# Side-chain changes in a minibinder against a Pediococcus DUF2922 protein

An exposed β-strand needs hydrogen-bond partners in the right register, while a hydrophobic surface needs side chains of complementary shape. This site on the DUF2922 domain-containing protein from Pediococcus posed both problems to a 78-residue minibinder. All structures and outcomes here were computed, and no binding was measured.

Target sequence: MKQLDLEFLSGAGKVQHIKLKYVNENLVEETVRNAMTDLSGLKLFEKDDIEMYAKPIAARYVETIHQSIFEDKAEKVTEV

Starting binder: SNLSSMNAFEIFVFLRKLLKKAAKKIKKKKAEGKATPADEEKEKKLKKNAKKFIKIVEELEEGVEEEVEEIMKELKKI

In silico complex, binder last:
């Protein structure tokens, strides 16, 4: 399961993230850069006159891998 | 309000709340005869930018049709 992590610099110089869970796979760099630049230009997410997503700085696919150590079966007690 | 890290669901909830507030504010001002051209231009710009946001997210993410429909309903109130 891949997520797209969009990393921005806020107007105050803080790192901010937008995380998209059900992403189009195989997005090309140009598409992602243009989307992030457009998001920054919208200025929909200001707090105290600070834009939260002012400057795109990175985008990455993130994949979570689960490694089981043990898994017990569901608790059903069966008698004869 | 925590905007440091938001998933797509949280972003749509935030936008929907923003649009609901805008719709209530302009409706109240119009009912009281206090709406100005500046108020109407501000709401028009918000509506335009919200539509653009939707297009951007739809390019990146699948399965947001219900969330987009909810935002479009709120936009009609403005």

In the starting model, a short binder strand paired with target H17 and K19. The binder's first helix met target I18 and F45, and its second lay across target A35, L39, L42 and L44. Each variant was made from the current lead, the best design up to that point, and its changes were carried forward only where stated.

## 1. L60H

Binder L60, at the end of the second helix, packed against target L20, L27 and A35 and shared a backbone hydrogen bond with N24. For the L60H variant, predicted binding deteriorated sharply. The binder could no longer be placed reliably, perhaps because a polar imidazole ring suited these aliphatic neighbours poorly.

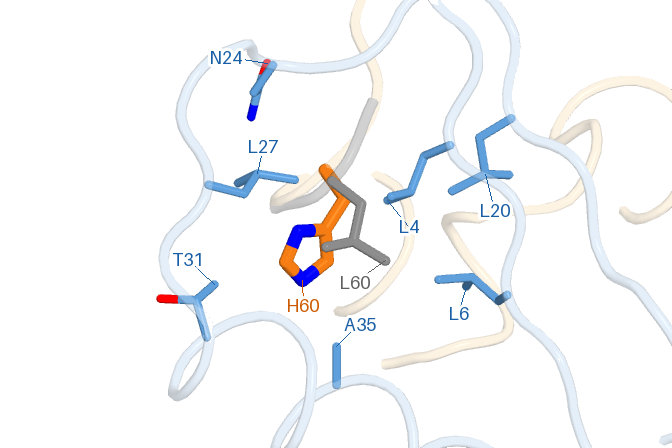
L60H laid onto the earlier pose, with the old side chain in gray, the new one in orange and target residues, including L20, L27 and A35, in blue. In every panel, a dashed line is a polar contact in that particular model; some don't hold up in repeat predictions, and the text doesn't count them.

## 2. L60R

Arginine replaced the same leucine among target L20, L27 and A35. Judged against the current lead, L60R conferred greatly diminished binding in the model. No dependable complex emerged, and the cost of burying a charge among hydrocarbons was a plausible cause.

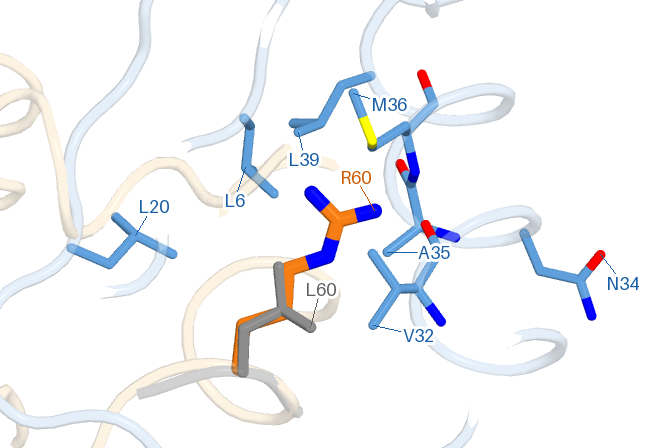
L60R laid onto the earlier pose, with target L20, A35 and L39.

## 3. E58D and L60I

Binder E58, which had no lasting target contact, was shortened, while L60, against target L20, L27 and A35, became its isomer. The predicted interface was worse than the current lead's, and the binding geometry was uncertain. Isoleucine preserved hydrophobicity but branched nearer the backbone, so shape may also have mattered at position 60. Aspartate's low helix propensity could equally have contributed.

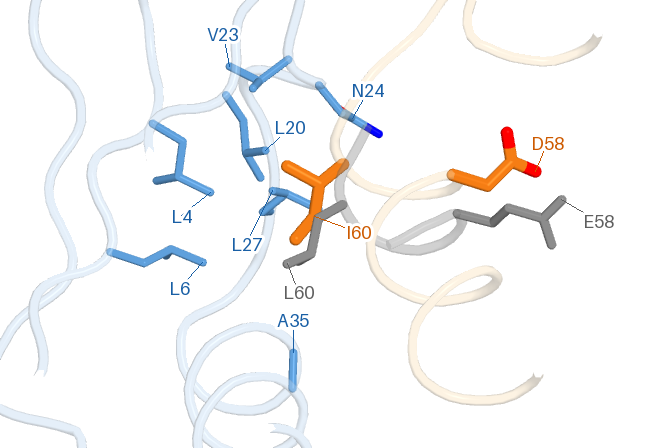
L60I and E58D, with target L20, N24, L27 and A35.

## 4. I56V

Binder I56 rested on A35, D38 and L39 of the target helix. With valine there, predicted binding persisted about unchanged. V56 reached the same residues, and binder K52 gained a salt bridge to target D38. A slightly smaller aliphatic group apparently covered this surface adequately.

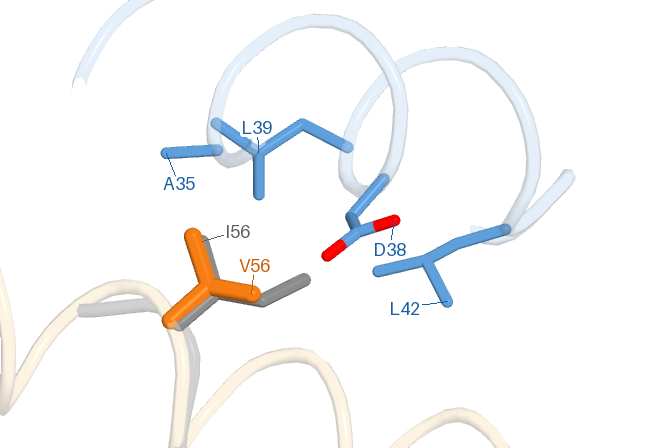
I56V, with target A35, D38, L39 and L42.

## 5. E59S

Binder E59 hydrogen-bonded through its backbone to target N24. Relative to the current lead, E59S conferred no clear change in modelled binding. The serine only grazed target L27, and both that hydrogen bond and binder E62's packing against target N24 disappeared, suggesting that neither was essential.

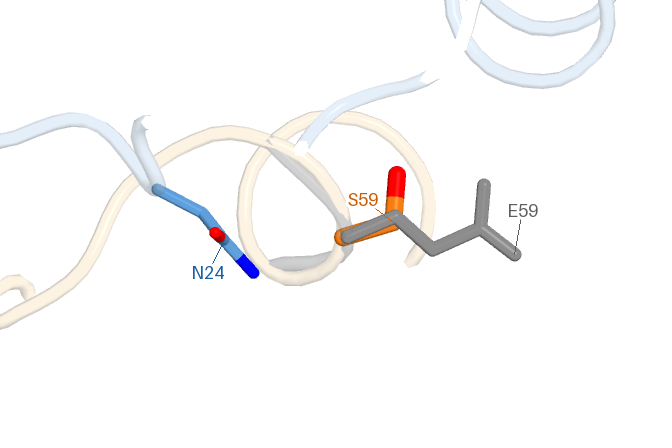
E59S, with target N24.

## 6. A50I

Binder A50, in the second helix, just reached target L44. The computed interface for A50I was about equal to the current lead's. I50 packed against L44, binder L15 gained target L44 and F45, and binder L60 gained target L4. Meanwhile, binder E59 and E61 lost contacts with target N24 and Y22, respectively, so gains and losses may have cancelled.

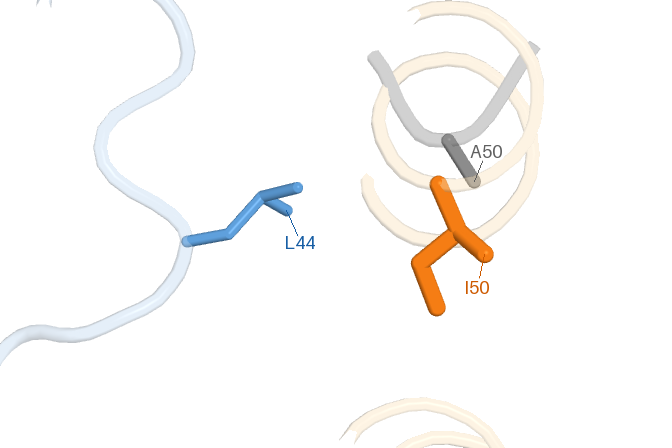
A50I, with target L44.

## 7. L18M and E58T

Binder L18, in the first helix, brushed target L44, whereas E58 had no consistent partner. For this variant, predicted binding stayed much the same. M18 and T58 remained as peripheral as their predecessors, which probably explained the tolerance. Elsewhere, binder E61 gained a hydrogen bond to the target K21 backbone, and binder E62 stopped packing against target N24.

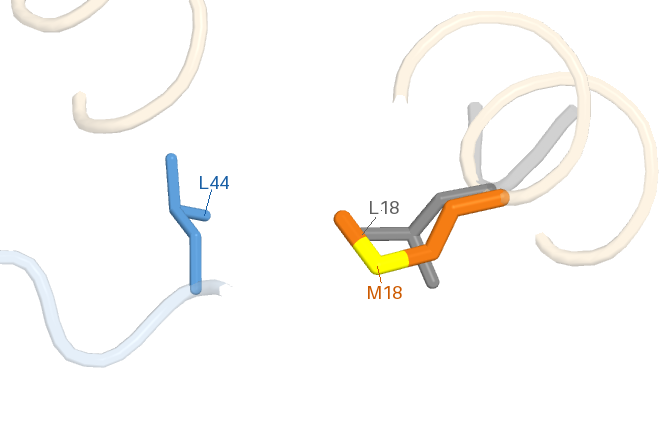
L18M, with target L44.

## 8. F53Y and I56F

Binder F53 sat among target L39, L42, L44 and F45, and binder I56 lay a turn away on target A35, D38 and L39. Compared with the current lead, the two changes conferred far weaker predicted binding, with no trustworthy placement of the binder. A buried hydroxyl at 53, an oversized ring at 56 or both could have been responsible.

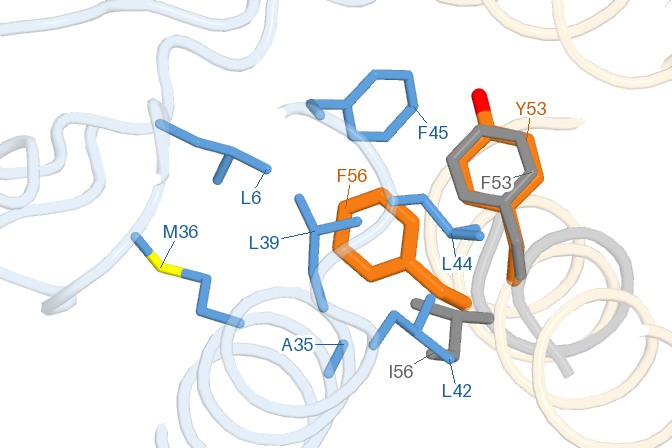
F53Y and I56F, with target A35, L39, L42, L44 and F45.

## 9. E43L

Binder E43 lay in the second helix without a persistent target contact. The predicted interface for E43L was better than the current lead's, and the change was carried forward. L43 found no target partner either, and the backbone hydrogen bonds from binder A8 to target K19 and binder E59 to target N24 were lost. The contacts did not explain the gain, though leucine may have stabilized the binder's own fold.

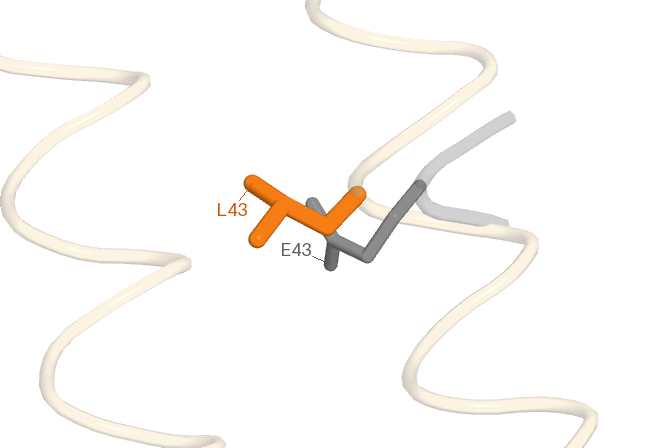
E43L, with no target residue close enough to be drawn.

## 10. N2T

Binder N2, in the N-terminal loop, did not regularly meet the target. For N2T, modelled binding remained essentially unchanged. Threonine was likewise unengaged, consistent with a position outside the interface.

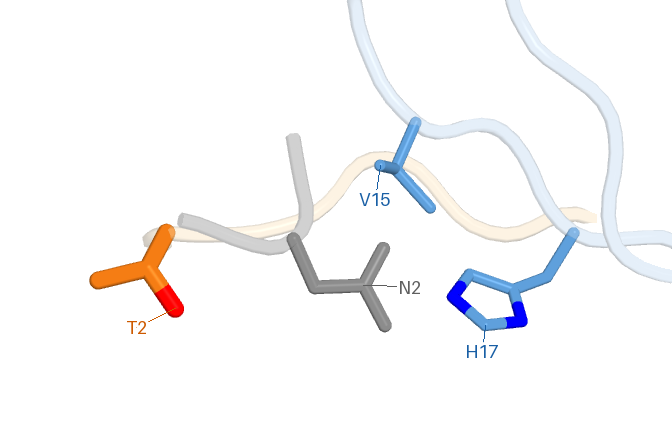
N2T, with target V15 and H17.

## 11. L15W

In the current lead, binder L15 packed from the first helix against target L44 and F45. Judged against that design, L15W conferred diminished predicted binding. Tryptophan kept L44 but lost F45, and binder N49 ceased packing against target L42. The indole was probably too bulky to let the surrounding surfaces close together.

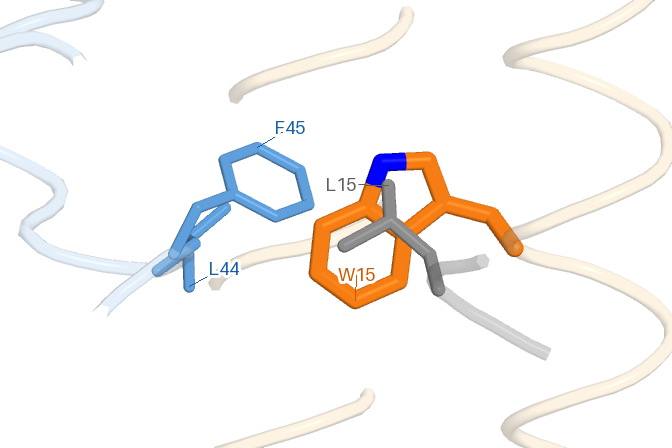
L15W, with target L44 and F45.

## 12. K52R

Binder K52, in the second helix, leaned on target L42. The modelled interface for K52R was about level with the current lead's. Arginine kept that contact, presumably because it offered a similar aliphatic stem and the same charge.

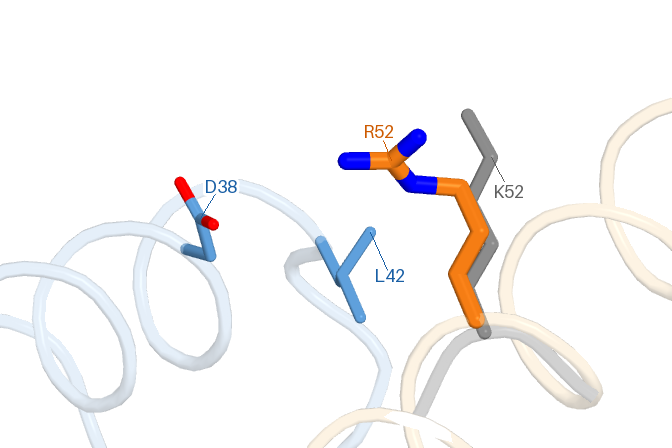
K52R, with target D38 and L42.

## 13. N7W

Binder N7, in the short strand, made only glancing contact with target K19. For N7W, predicted binding improved, and this variant became the current lead. W7 spread across target Q3, K19, L20 and K21. Binder S5 gained a hydrogen bond to target K19, binder A8 recovered its backbone bond there, and binder E62 met target V23. The broad indole probably covered the aliphatic parts of the long target side chains and steadied the strand pairing.

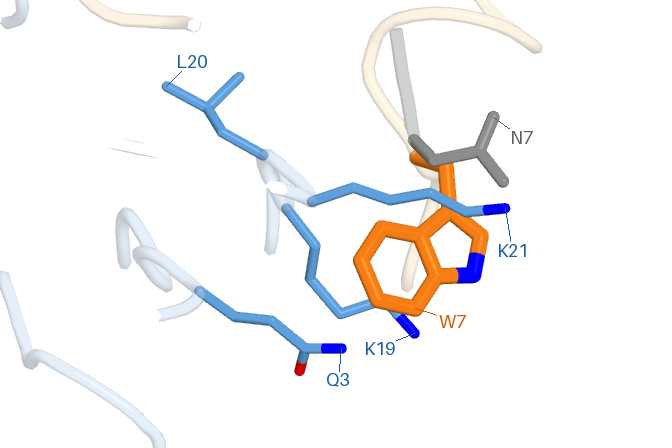
N7W, with target Q3, K19, L20 and K21.

## 14. K52R and E61D

Binder K52 touched target L42, while binder E61, in the loop after the second helix, packed against target L20 and hydrogen-bonded to the K21 backbone. Against the current lead, the pair conferred weaker computed binding.

R52 added a salt bridge to target D38, and D61 kept the glutamate's contacts while adding target Y22, so the contacts did not account for the decline. K52R alone had been neutral in an earlier lead, which cast suspicion on the shorter aspartate without isolating it.

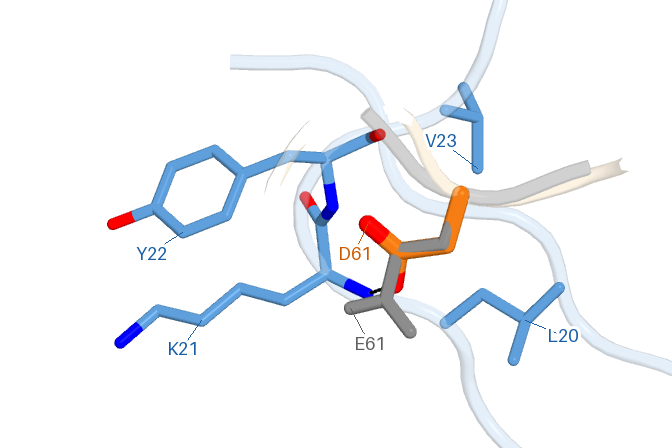
E61D, with target L20, K21, Y22 and V23.

## 15. I11L

Binder I11, in the first helix, lay against target I18 and F45. The predicted interface for I11L surpassed the current lead's, and the change was kept. Leucine retained both contacts and also reached target Y53. Since the two residues are isomers, the benefit probably came from shape, with the branch sitting one carbon farther out.

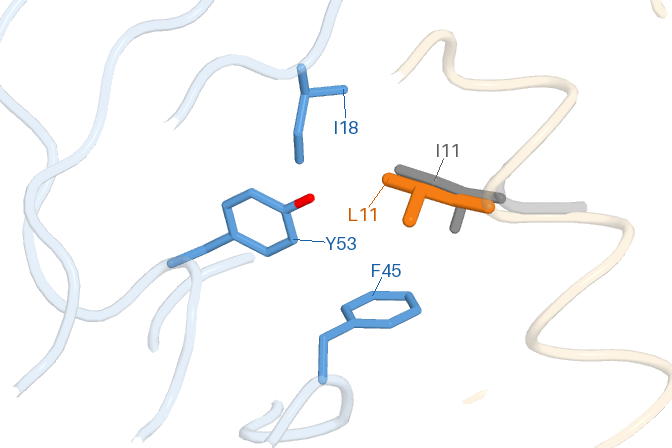
I11L, with target I18, F45 and Y53.

## 16. S4G and A38E

Binder S4 paired backbone to backbone with target H17, and binder A38, in the second helix, had no regular target contact. For this variant, predicted binding held about steady. G4 preserved the pairing, which apparently needed no side chain at this position, and E38 stayed out of the interface.

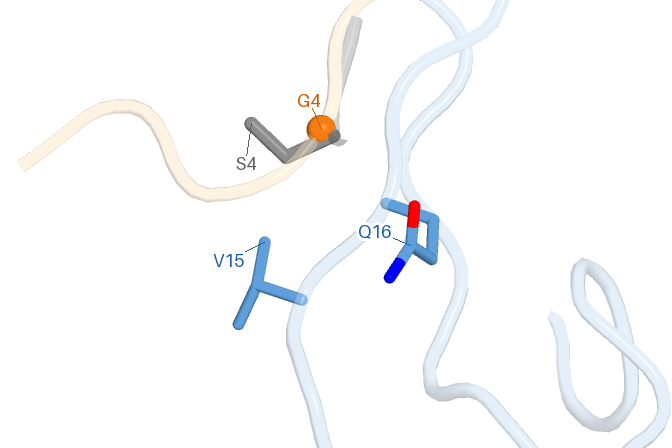
S4G, with target V15 and Q16.

## 17. A8S and V57L

Binder A8, at the start of the first helix, shared a backbone hydrogen bond with target K19, and binder V57 skimmed target L20. Judged against the current lead, the changes conferred improved predicted binding, and both were carried forward.

S8 kept the bond, and L57 lightly touched target L20 and L39. Binder I56 gained target L42, and binder E59 gained target T31, while binder W7 lost target L20 and binder E61 lost its bond to target K21. The second helix may have settled more favorably, but neither change could be credited alone.

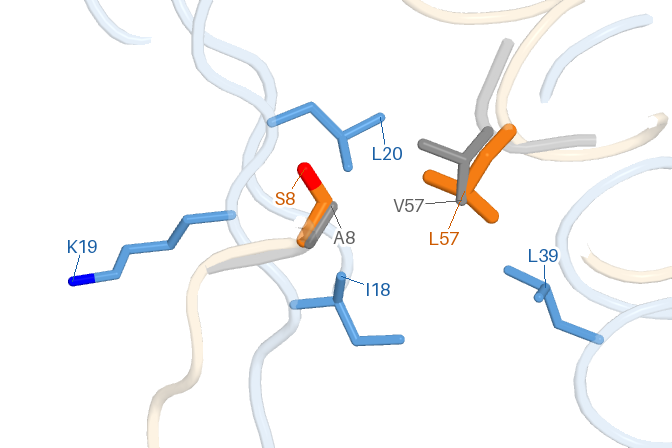
A8S and V57L, with target I18, K19, L20 and L39.

## 18. S5A and E61P

Binder S5 hydrogen-bonded to target K19, and binder E61 rested against target L20. The computed interface for the variant was far worse than the current lead's, and no reliable arrangement was found. Alanine removed a hydroxyl, while proline restricted the loop backbone beside binder E62's pairing with target Y22. Either could have done the damage.

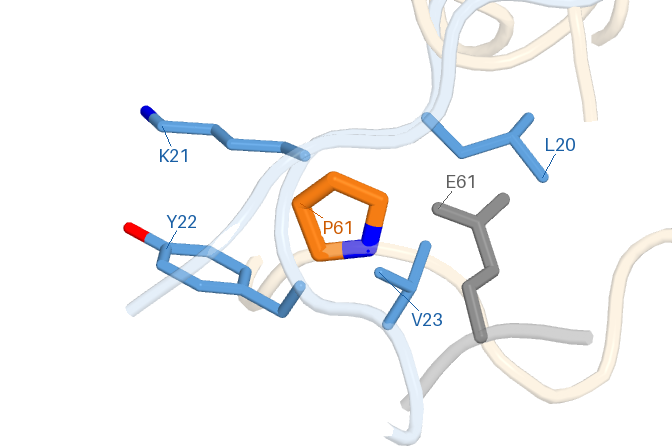
E61P laid onto the earlier pose, with target L20, K21, Y22 and V23.

## 19. S4A

Binder S4, still paired with target H17, was changed to alanine. For S4A, predicted binding persisted about unchanged. The hydrogen bond survived, as it had with glycine, again suggesting that this position worked through its backbone.

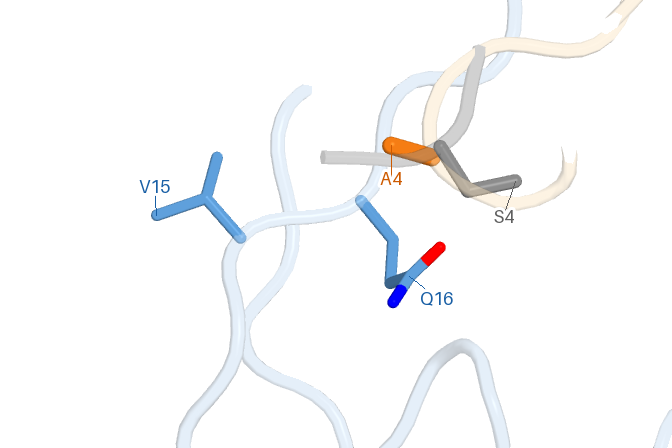
S4A, with target V15 and Q16.

## The final design

The best design was variant 17, which carried N7W, A8S, I11L, E43L and V57L. Its predicted binding was far better than the starting binder's, and its interface was modelled with confidence.

Final binder: SNLSSMWSFELFVFLRKLLKKAAKKIKKKKAEGKATPADEEKLKKLKKNAKKFIKILEELEEGVEEEVEEIMKELKKI

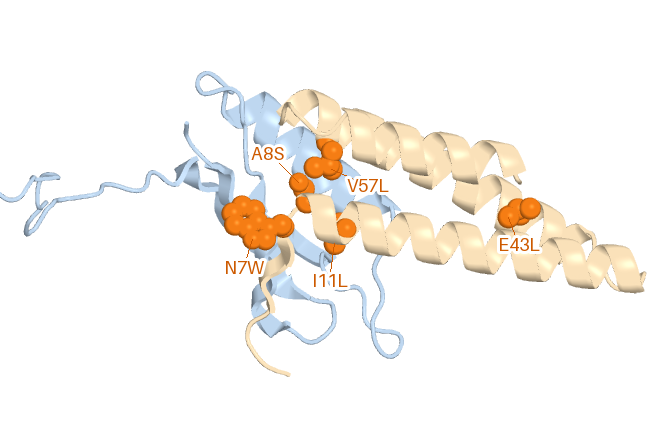
The final complex, with the target in pale blue, the binder in pale orange and the side chains that differ from the start as orange spheres.

## What this target wanted from a binder

Along the target strand, the predictions favored backbone pairing of binder positions 4, 6 and 8 with target H17 and K19, together with a broad aromatic side chain, tryptophan, at binder position 7. Position 4 accepted serine, glycine or alanine.

On the hydrophobic surface, they favored closely fitted nonpolar groups. Leucine suited binder position 11 against target I18, F45 and Y53, position 15 against target L44, and position 60 against target L20, L27 and A35. Binder F53 and an aliphatic residue at 56, isoleucine or valine, covered the region around target L39. The predictions also preferred binder L43, away from the interface, and S8 with L57 as a pair.

The changes to avoid, on these predictions, were histidine or arginine at binder position 60 and tryptophan at 15. The pairs E58D with L60I, F53Y with I56F, K52R with E61D, and S5A with E61P were also disfavored, making binder S5, F53, L60 and E61 prudent to keep, along with a modestly sized side chain at 56.